The starting design was a nanobody set against a largely helical face of a DUF1330 domain-containing protein from Pseudovibrio.

Target sequence: MPKAYWVARVNIKDPDIYRFYMEAAPSVLRKHTGRILARGDKAEQLEGQEYHRHVIVEFDSMEDALNCYHSPEYQTAREFRNGIADVETVIVEGVD

Starting nanobody: EVQLVESGGGQVETGGSLRLSCQASGSLADVKIFAWFRQRPGKEREFVATIDRDDDDTTYGSSVKGRFTISRDNAKSTVYLQMNSLKPEDTAVYYCYAWKKDEFSWGQGTQVTVSS

The two are predicted to dock like this:
């Protein structure tokens, strides 16, 4: 089965609250086969709208990535960041 | 497993106060934080306050900072939310929350209604 890639771009409005999301989310991702390939603020903005934080997570399948996002555990972690960060997230199927 | 039961909701006039209680039971030894969230009519559930289990460090949402206080009583396994200077915008269902290792627990919620 092809892998899937969760790609997120984030501008954080309240870092004190956002840290709870950063503490809670990784274990949920791992529980659903997620493996963080890239994360952080060291990035080169080349074109388009600027985001200061980027995350790439690999999953064993599109189904695993979608199940993670829609899981009660992930949605609970996500609630820490509601209203205090601008987040764009897409899940894209890998090649092969 | 952690079980959470909220109480203390009700109706109050603008400017009034309420204290919410959350009774925690079950395996509490590894709880990292307790928190309150709320869901206002037509809105997504949003963060209100946290308290760290080990050092009682607190964090508040901007709309409630200075008016609400989260606290706990270890002997009673209870988490409180003291809500002062209440506004109609504070009308919501308030949920108790606990984070234990990789597990999250929610209470059933308690309704707070602030009238003009």
């Amino acid at each position: 089965m092809p892998k899937a890639y969760w790609v997120a771009r984030v501008n954080i409005k309240d870092p004190d609250i956002y840290r709870f999301y950063m503490e809670a989310a990784p274990s949920v991702l791992r529980k659903h086969t997620g493996r963080i390939l890239a994360r952080g603020d060291k990035a080169e903005q080349l074109e388009g709208q600027e985001y200061h934080r980027h995350v790439i997570v690999e999953f064993d399948s599109m189904e695993d990535a979608l199940n993670c996002y829609h899981s009660p555990e992930y949605q609970t972690a996500r609630e820490f960041r509601n209203g205090i960060a601008d987040v764009e997230t897409v899940i894209v199927e890998g090649v092969d | 497993e952690v079980q959470l039961v909220e109480s203390g909701g009700g109706q109050v006039e603008t400017g009034g106060s309420l204290r919410l209680s959350c009774q925690a039971s079950g395996s509490l030894a590894d709880v990292k934080i307790f928190a309150w969230f709320r869901q206002r009519p037509g809105k997504e559930r949003e963060f209100v306050a946290t308290i760290d289990r080990d050092d009682d460090d607190t964090t508040y949402g901007s709309s409630v900072k200075g008016r609400f206080t989260i606290s706990r009583d270890n002997a009673k396994s209870t988490v409180y939310l003291q809500m002062n200077s209440l506004k109609p915008e504070d009308t919501a269902v308030y949920y108790c929350y606990a984070w234990k290792k990789d597990e999250f627990s929610w209470g059933q919620g308690t309704q707070v209604t602030v009238s003009s």

Residues are numbered sequentially along each chain, without an antibody numbering scheme. All structures and binding effects here came from calculation rather than experiment.

The nanobody used both its loops and its framework. Its Ile33, Thr50 and Thr59 gathered around target Phe20, while its Ile33, Phe37, Phe47 and Tyr97 met target Phe80. In CDR3, Trp99 lay against target Glu23 and Ala24, Asp102 hydrogen-bonded to target Ser27, and Phe104 touched target Ala24, Glu73 and Thr76. From the framework, Trp106 hydrogen-bonded to target Thr76, and Glu44 and Arg45 formed salt bridges with target Arg78 and Glu79, respectively.

Each mutant was built from, and compared with, the best design up to that point, called the baseline.

## Mutant 1: F104N

F104N, in CDR3, was predicted to be strongly damaging. The phenylalanine ring had spanned target Ala24, Glu73 and Thr76, all in helices. With a small, polar asparagine there, the calculation found no reliable placement for the nanobody, leaving no new contacts to compare.

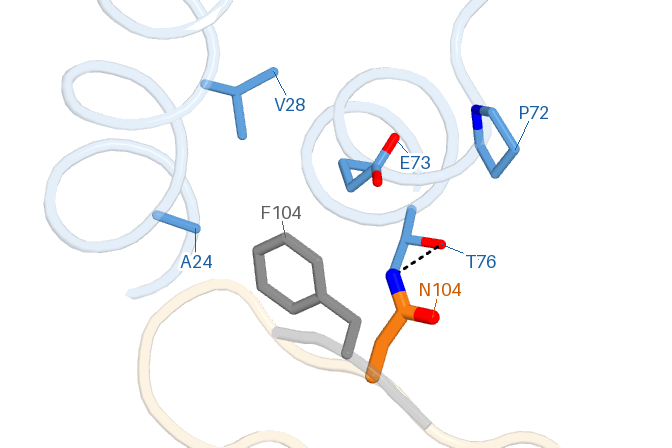
F104N near target Ala24, Glu73 and Thr76, with the old side chain in gray, the new one in orange and target residues in blue. In every panel, a dashed line is a polar contact in that particular model; the discussion ignores those that don't recur across predictions.

## Mutant 2: T50V/D52E

The CDR2 pair T50V/D52E had a positive predicted effect. Binder Val50 stayed against target Phe20, with a methyl group in place of threonine's hydroxyl. Binder Asp52 had made no lasting contact, whereas Glu52 formed a salt bridge with target Arg19 and also leaned on Phe20.

Glutamate's extra methylene probably supplied the reach, and valine may better suit an aromatic neighbor, but neither change was tested alone. Both entered the baseline.

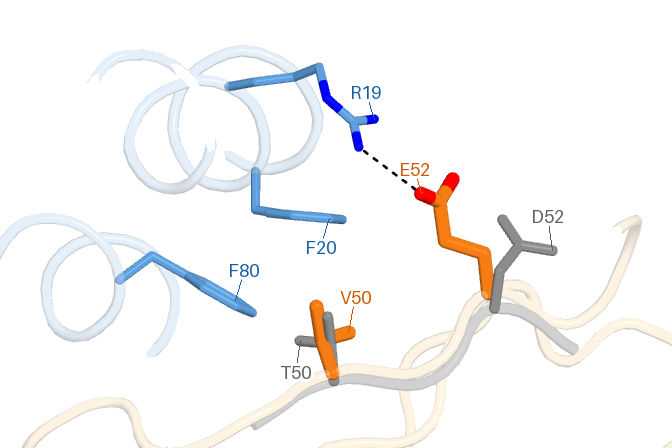
T50V/D52E with target Arg19, Phe20 and Phe80.

## Mutant 3: F104N

On the updated baseline, F104N was disfavored by the calculation. Here the ring had rested on target Pro72, Glu73 and Thr76, and asparagine retained only Thr76. The smaller side chain apparently could not cover the same surface.

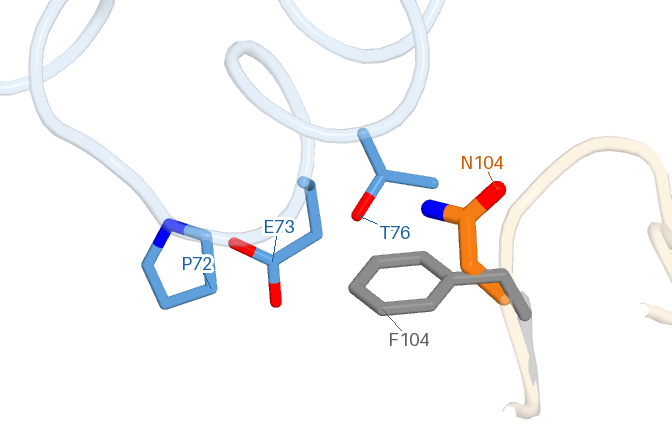
F104N beside target Pro72, Glu73 and Thr76.

## Mutant 4: D57E

D57E lengthened an acidic side chain in CDR2 and was predicted to be tolerated, with no clear gain. Neither residue steadily engaged the target. Binder Phe104 lost its contact with target Glu73 at no evident cost, and the baseline kept Asp57.

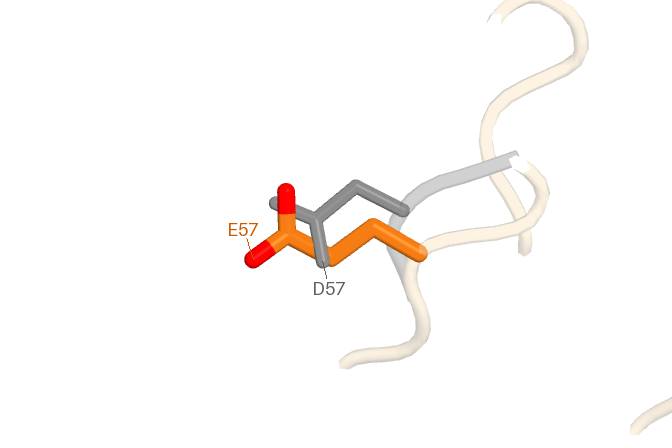
D57E, with no target residue near enough to draw.

## Mutant 5: E52Y

For E52Y, in CDR2, the predicted effect was strongly negative. Glutamate had paired with target Arg19 and touched target Phe20, while the tyrosine mutant yielded no trustworthy model of the complex. Lost charge and added bulk were both plausible causes.

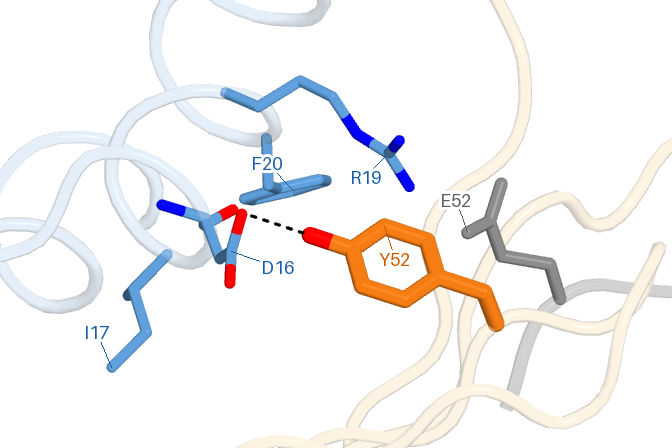
E52Y with target Asp16, Ile17, Arg19 and Phe20.

## Mutant 6: Y97R

Y97R, at the start of CDR3, was predicted to be damaging. Tyrosine had lain against target Thr76 and Phe80. Arginine gave up both for a salt bridge with target Glu79, and binder Trp99 lost contact with target Glu23. The new charge pair seemed a poor exchange for the ring's packing.

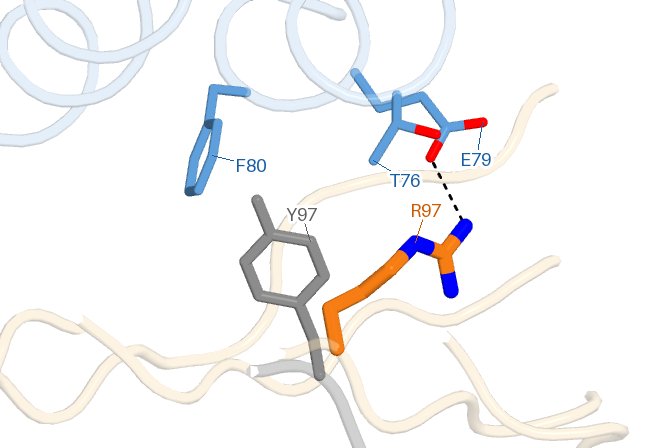
Y97R alongside target Thr76, Glu79 and Phe80.

## Mutant 7: E52K

E52K reversed a CDR2 charge, and the calculation disfavored it. Lysine still touched target Phe20, but placed a positive charge near target Arg19, glutamate's former partner. Binder Asp57 picked up a salt bridge to that arginine, apparently without making up for the likely repulsion. Glu52 stayed.

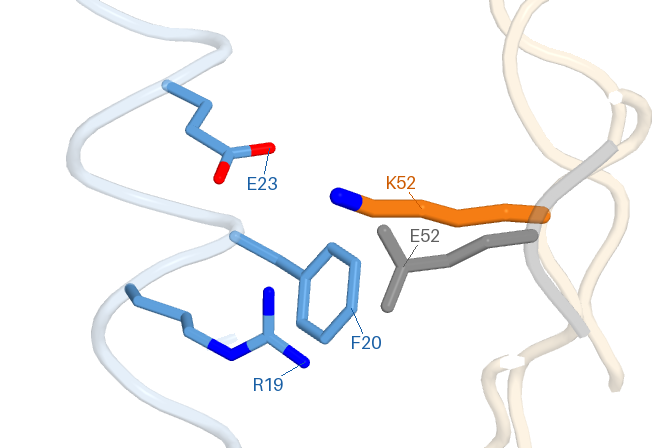
E52K near target Arg19, Phe20 and Glu23.

## Mutant 8: I33L

In CDR1, I33L was predicted to be advantageous. Isoleucine had touched both target Phe20 and Phe80, while leucine touched only Phe20, so the contacts did not explain the gain. Leucine branches farther from the backbone and may simply have fitted more comfortably. It joined Val50 and Glu52 in the baseline.

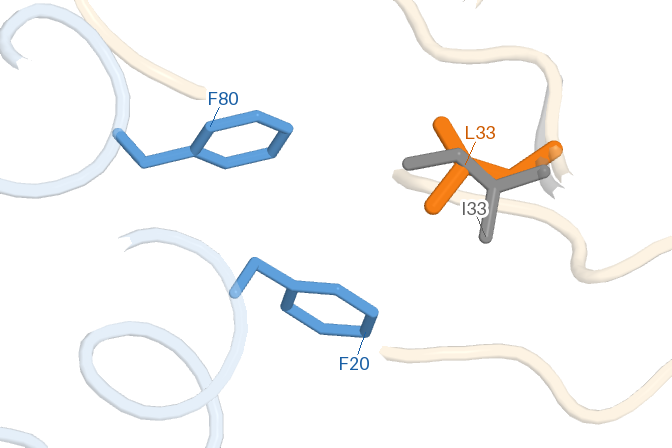
I33L with target Phe20 and Phe80.

## Mutant 9: Y97F

Y97F removed a hydroxyl group from CDR3 and was favored by the calculation. The ring kept its contacts with target Thr76 and Phe80, although binder Trp106 lost its hydrogen bond to Thr76. Together with the arginine result, this suggested that the site preferred a nonpolar ring. Phe97 was carried forward.

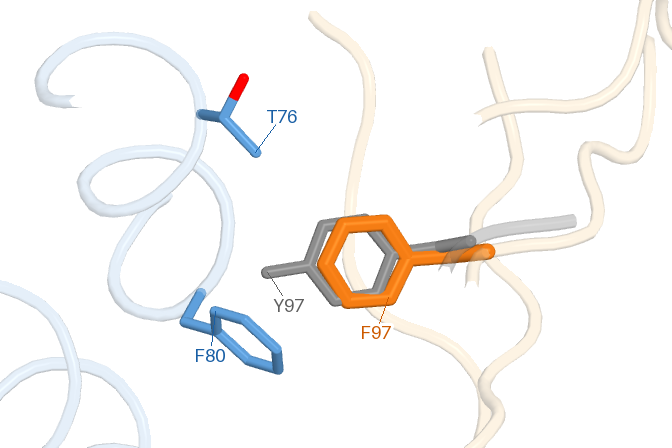
Y97F beside target Thr76 and Phe80.

## Mutant 10: W99R

The CDR3 change W99R had a large negative predicted effect. Tryptophan had covered target Glu23 and Ala24. Arginine instead formed a salt bridge with Glu23, and binder Asp102 regained a hydrogen bond to target Ser27. The broad indole surface appeared to be worth much more than these polar links, which must compete with water.

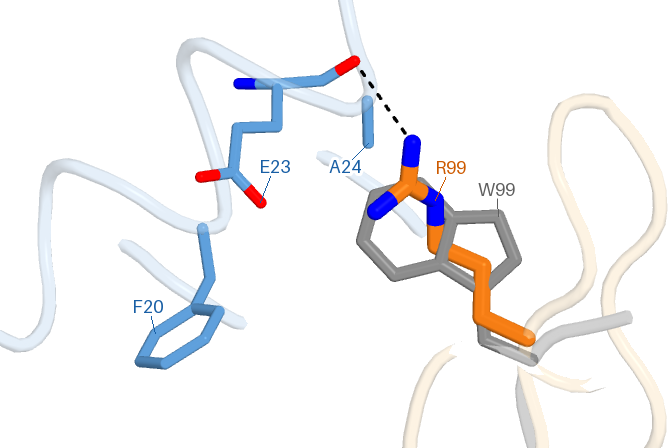
W99R with target Phe20, Glu23 and Ala24.

## Mutant 11: W99R/K100E

W99R/K100E altered adjacent CDR3 residues and was predicted to be damaging. Of tryptophan's partners, arginine kept target Ala24 but not Glu23, and binder position 100 made no stable contact before or after. Binder Glu52 also ended up near the like charge of target Glu23. Reduced packing and repulsion may both have contributed.

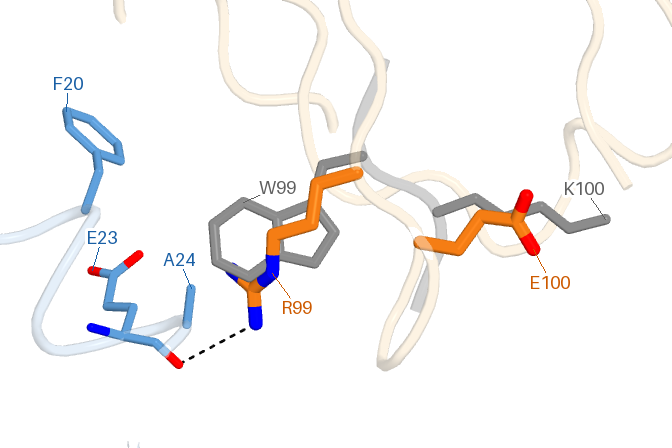
W99R/K100E shown with target Phe20, Glu23 and Ala24.

## Mutant 12: F104N

With Leu33 and Phe97 now in the nanobody, F104N was strongly disfavored by the calculation. Asparagine held on to target Thr76 but lost the ring's contacts with Ala24 and Glu73. The gains elsewhere had evidently not made this ring dispensable.

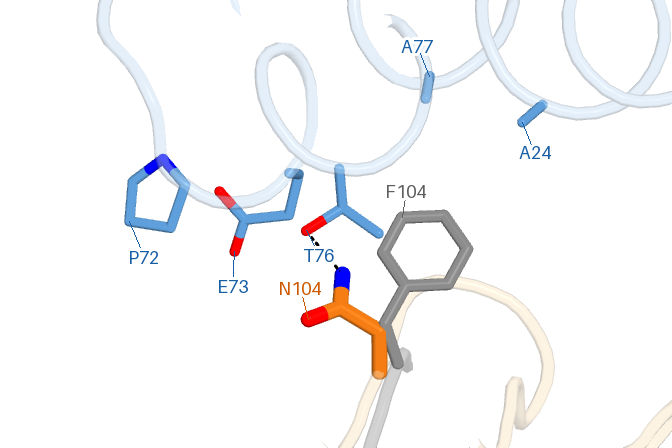
F104N among target Ala24, Pro72, Glu73, Thr76 and Ala77.

## Mutant 13: R53W

R53W traded a CDR2 charge for a large aromatic group, and the predicted effect was roughly neutral. Neither side chain made persistent contact with the target, which probably explained why so drastic a swap mattered so little. The baseline retained Arg53.

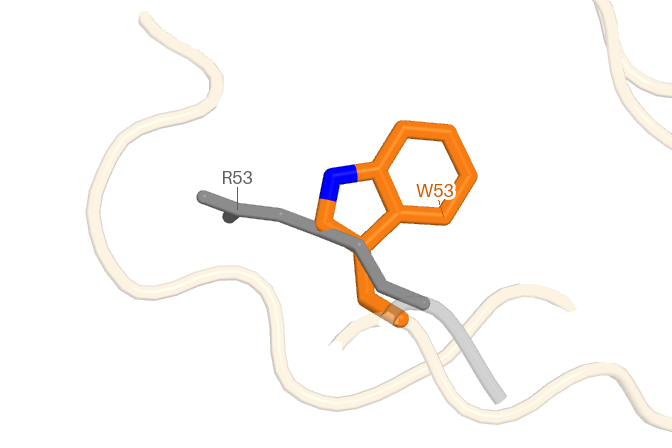
R53W, with no target residue within drawing range.

## Mutant 14: F34V/F104N

F34V/F104N combined changes in CDR1 and CDR3, with a negative predicted effect. Binder position 34 had no steady target partner as either residue. At position 104, contact again shrank from target Ala24, Glu73 and Thr76 to Thr76 alone. That matched the single F104N mutants, though the contribution of F34V remained unknown.

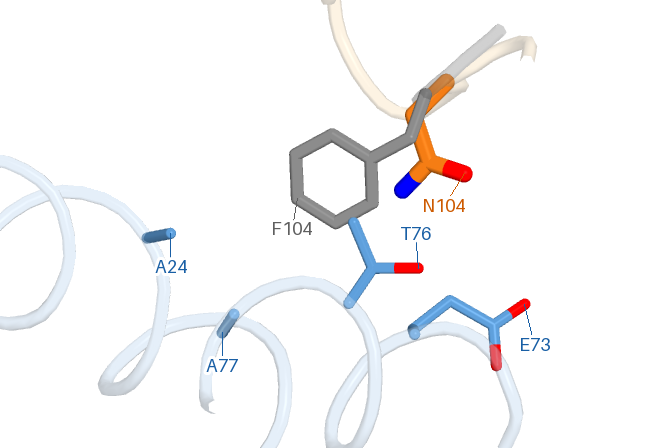
The F104N change with target Ala24, Glu73, Thr76 and Ala77.

## Mutant 15: F97Y/F104V

The CDR3 pair F97Y/F104V was predicted to be severely damaging. Binder Tyr97 preserved the contacts with target Thr76 and Phe80, while Val104 kept target Thr76 and lost Ala24 and Glu73. Valine is nonpolar but was probably too short. Because this mutant also undid the favored Y97F, the loss could not be assigned to valine alone.

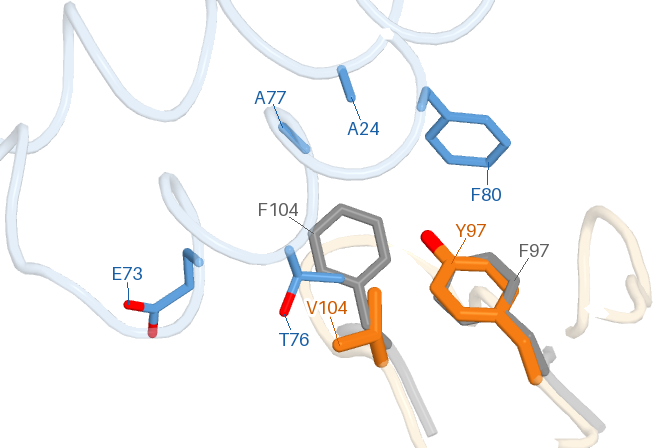
F97Y/F104V with target Ala24, Glu73, Thr76, Ala77 and Phe80.

## Mutant 16: F104Q

F104Q placed a longer amide than asparagine at this CDR3 site, and the calculation strongly disfavored it. Glutamine touched target Thr76 and hydrogen-bonded to it, but lost phenylalanine's contacts with target Ala24 and Glu73. The hydrogen bond seemed no substitute for a ring spanning the patch.

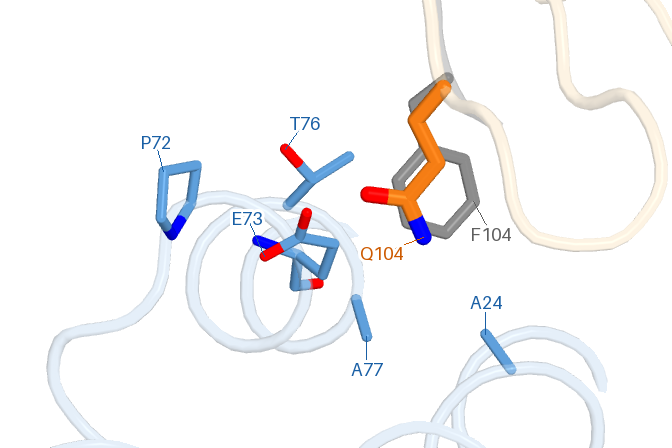
F104Q near target Ala24, Pro72, Glu73, Thr76 and Ala77.

## The resulting design and what the target wants

The best design overall carried I33L/T50V/D52E/Y97F. The calculation favored it over the start by a wide margin, and its interface was modelled with confidence.

Final nanobody: EVQLVESGGGQVETGGSLRLSCQASGSLADVKLFAWFRQRPGKEREFVAVIERDDDDTTYGSSVKGRFTISRDNAKSTVYLQMNSLKPEDTAVYYCFAWKKDEFSWGQGTQVTVSS

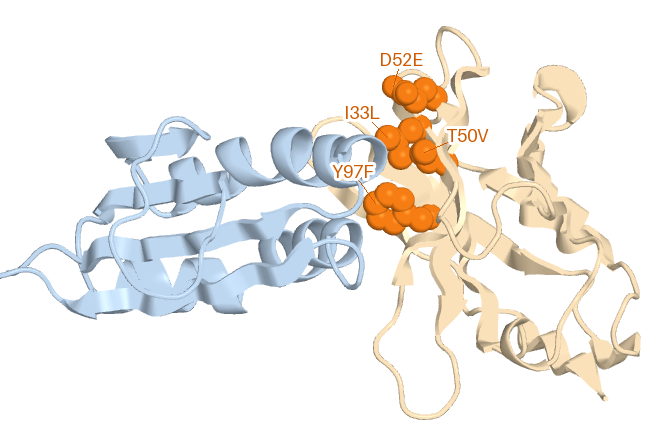
The whole final complex, with the target in pale blue, the binder in pale orange and side chains that differ from the start as orange spheres.

The predictions favored mostly nonpolar cover for target Phe20 and Phe80. Binder Leu33, Val50 and Thr59 met the former, and binder Phe37, Phe47 and Phe97 met the latter. Leucine was preferred to isoleucine at position 33, and phenylalanine to tyrosine or arginine at 97. Large aromatics were also favored in the rest of CDR3: Trp99 over target Glu23 and Ala24, and Phe104 across target Ala24, Glu73 and Thr76.

Around this packing, the favored design matched the target's charges. Glutamate was the best residue tried at binder position 52, facing target Arg19. Framework Glu44 and Arg45 paired with target Arg78 and Glu79, and both hydrogen-bonded to target Asn82, while binder Trp106 rested on target Thr76 and Glu79. The framework was never varied, so its preferences remained untested.

The predictions argued against lysine or tyrosine at binder position 52, and against trading the rings at 97, 99 or 104 for charged or smaller polar side chains, even when the trade offered a new salt bridge or hydrogen bond.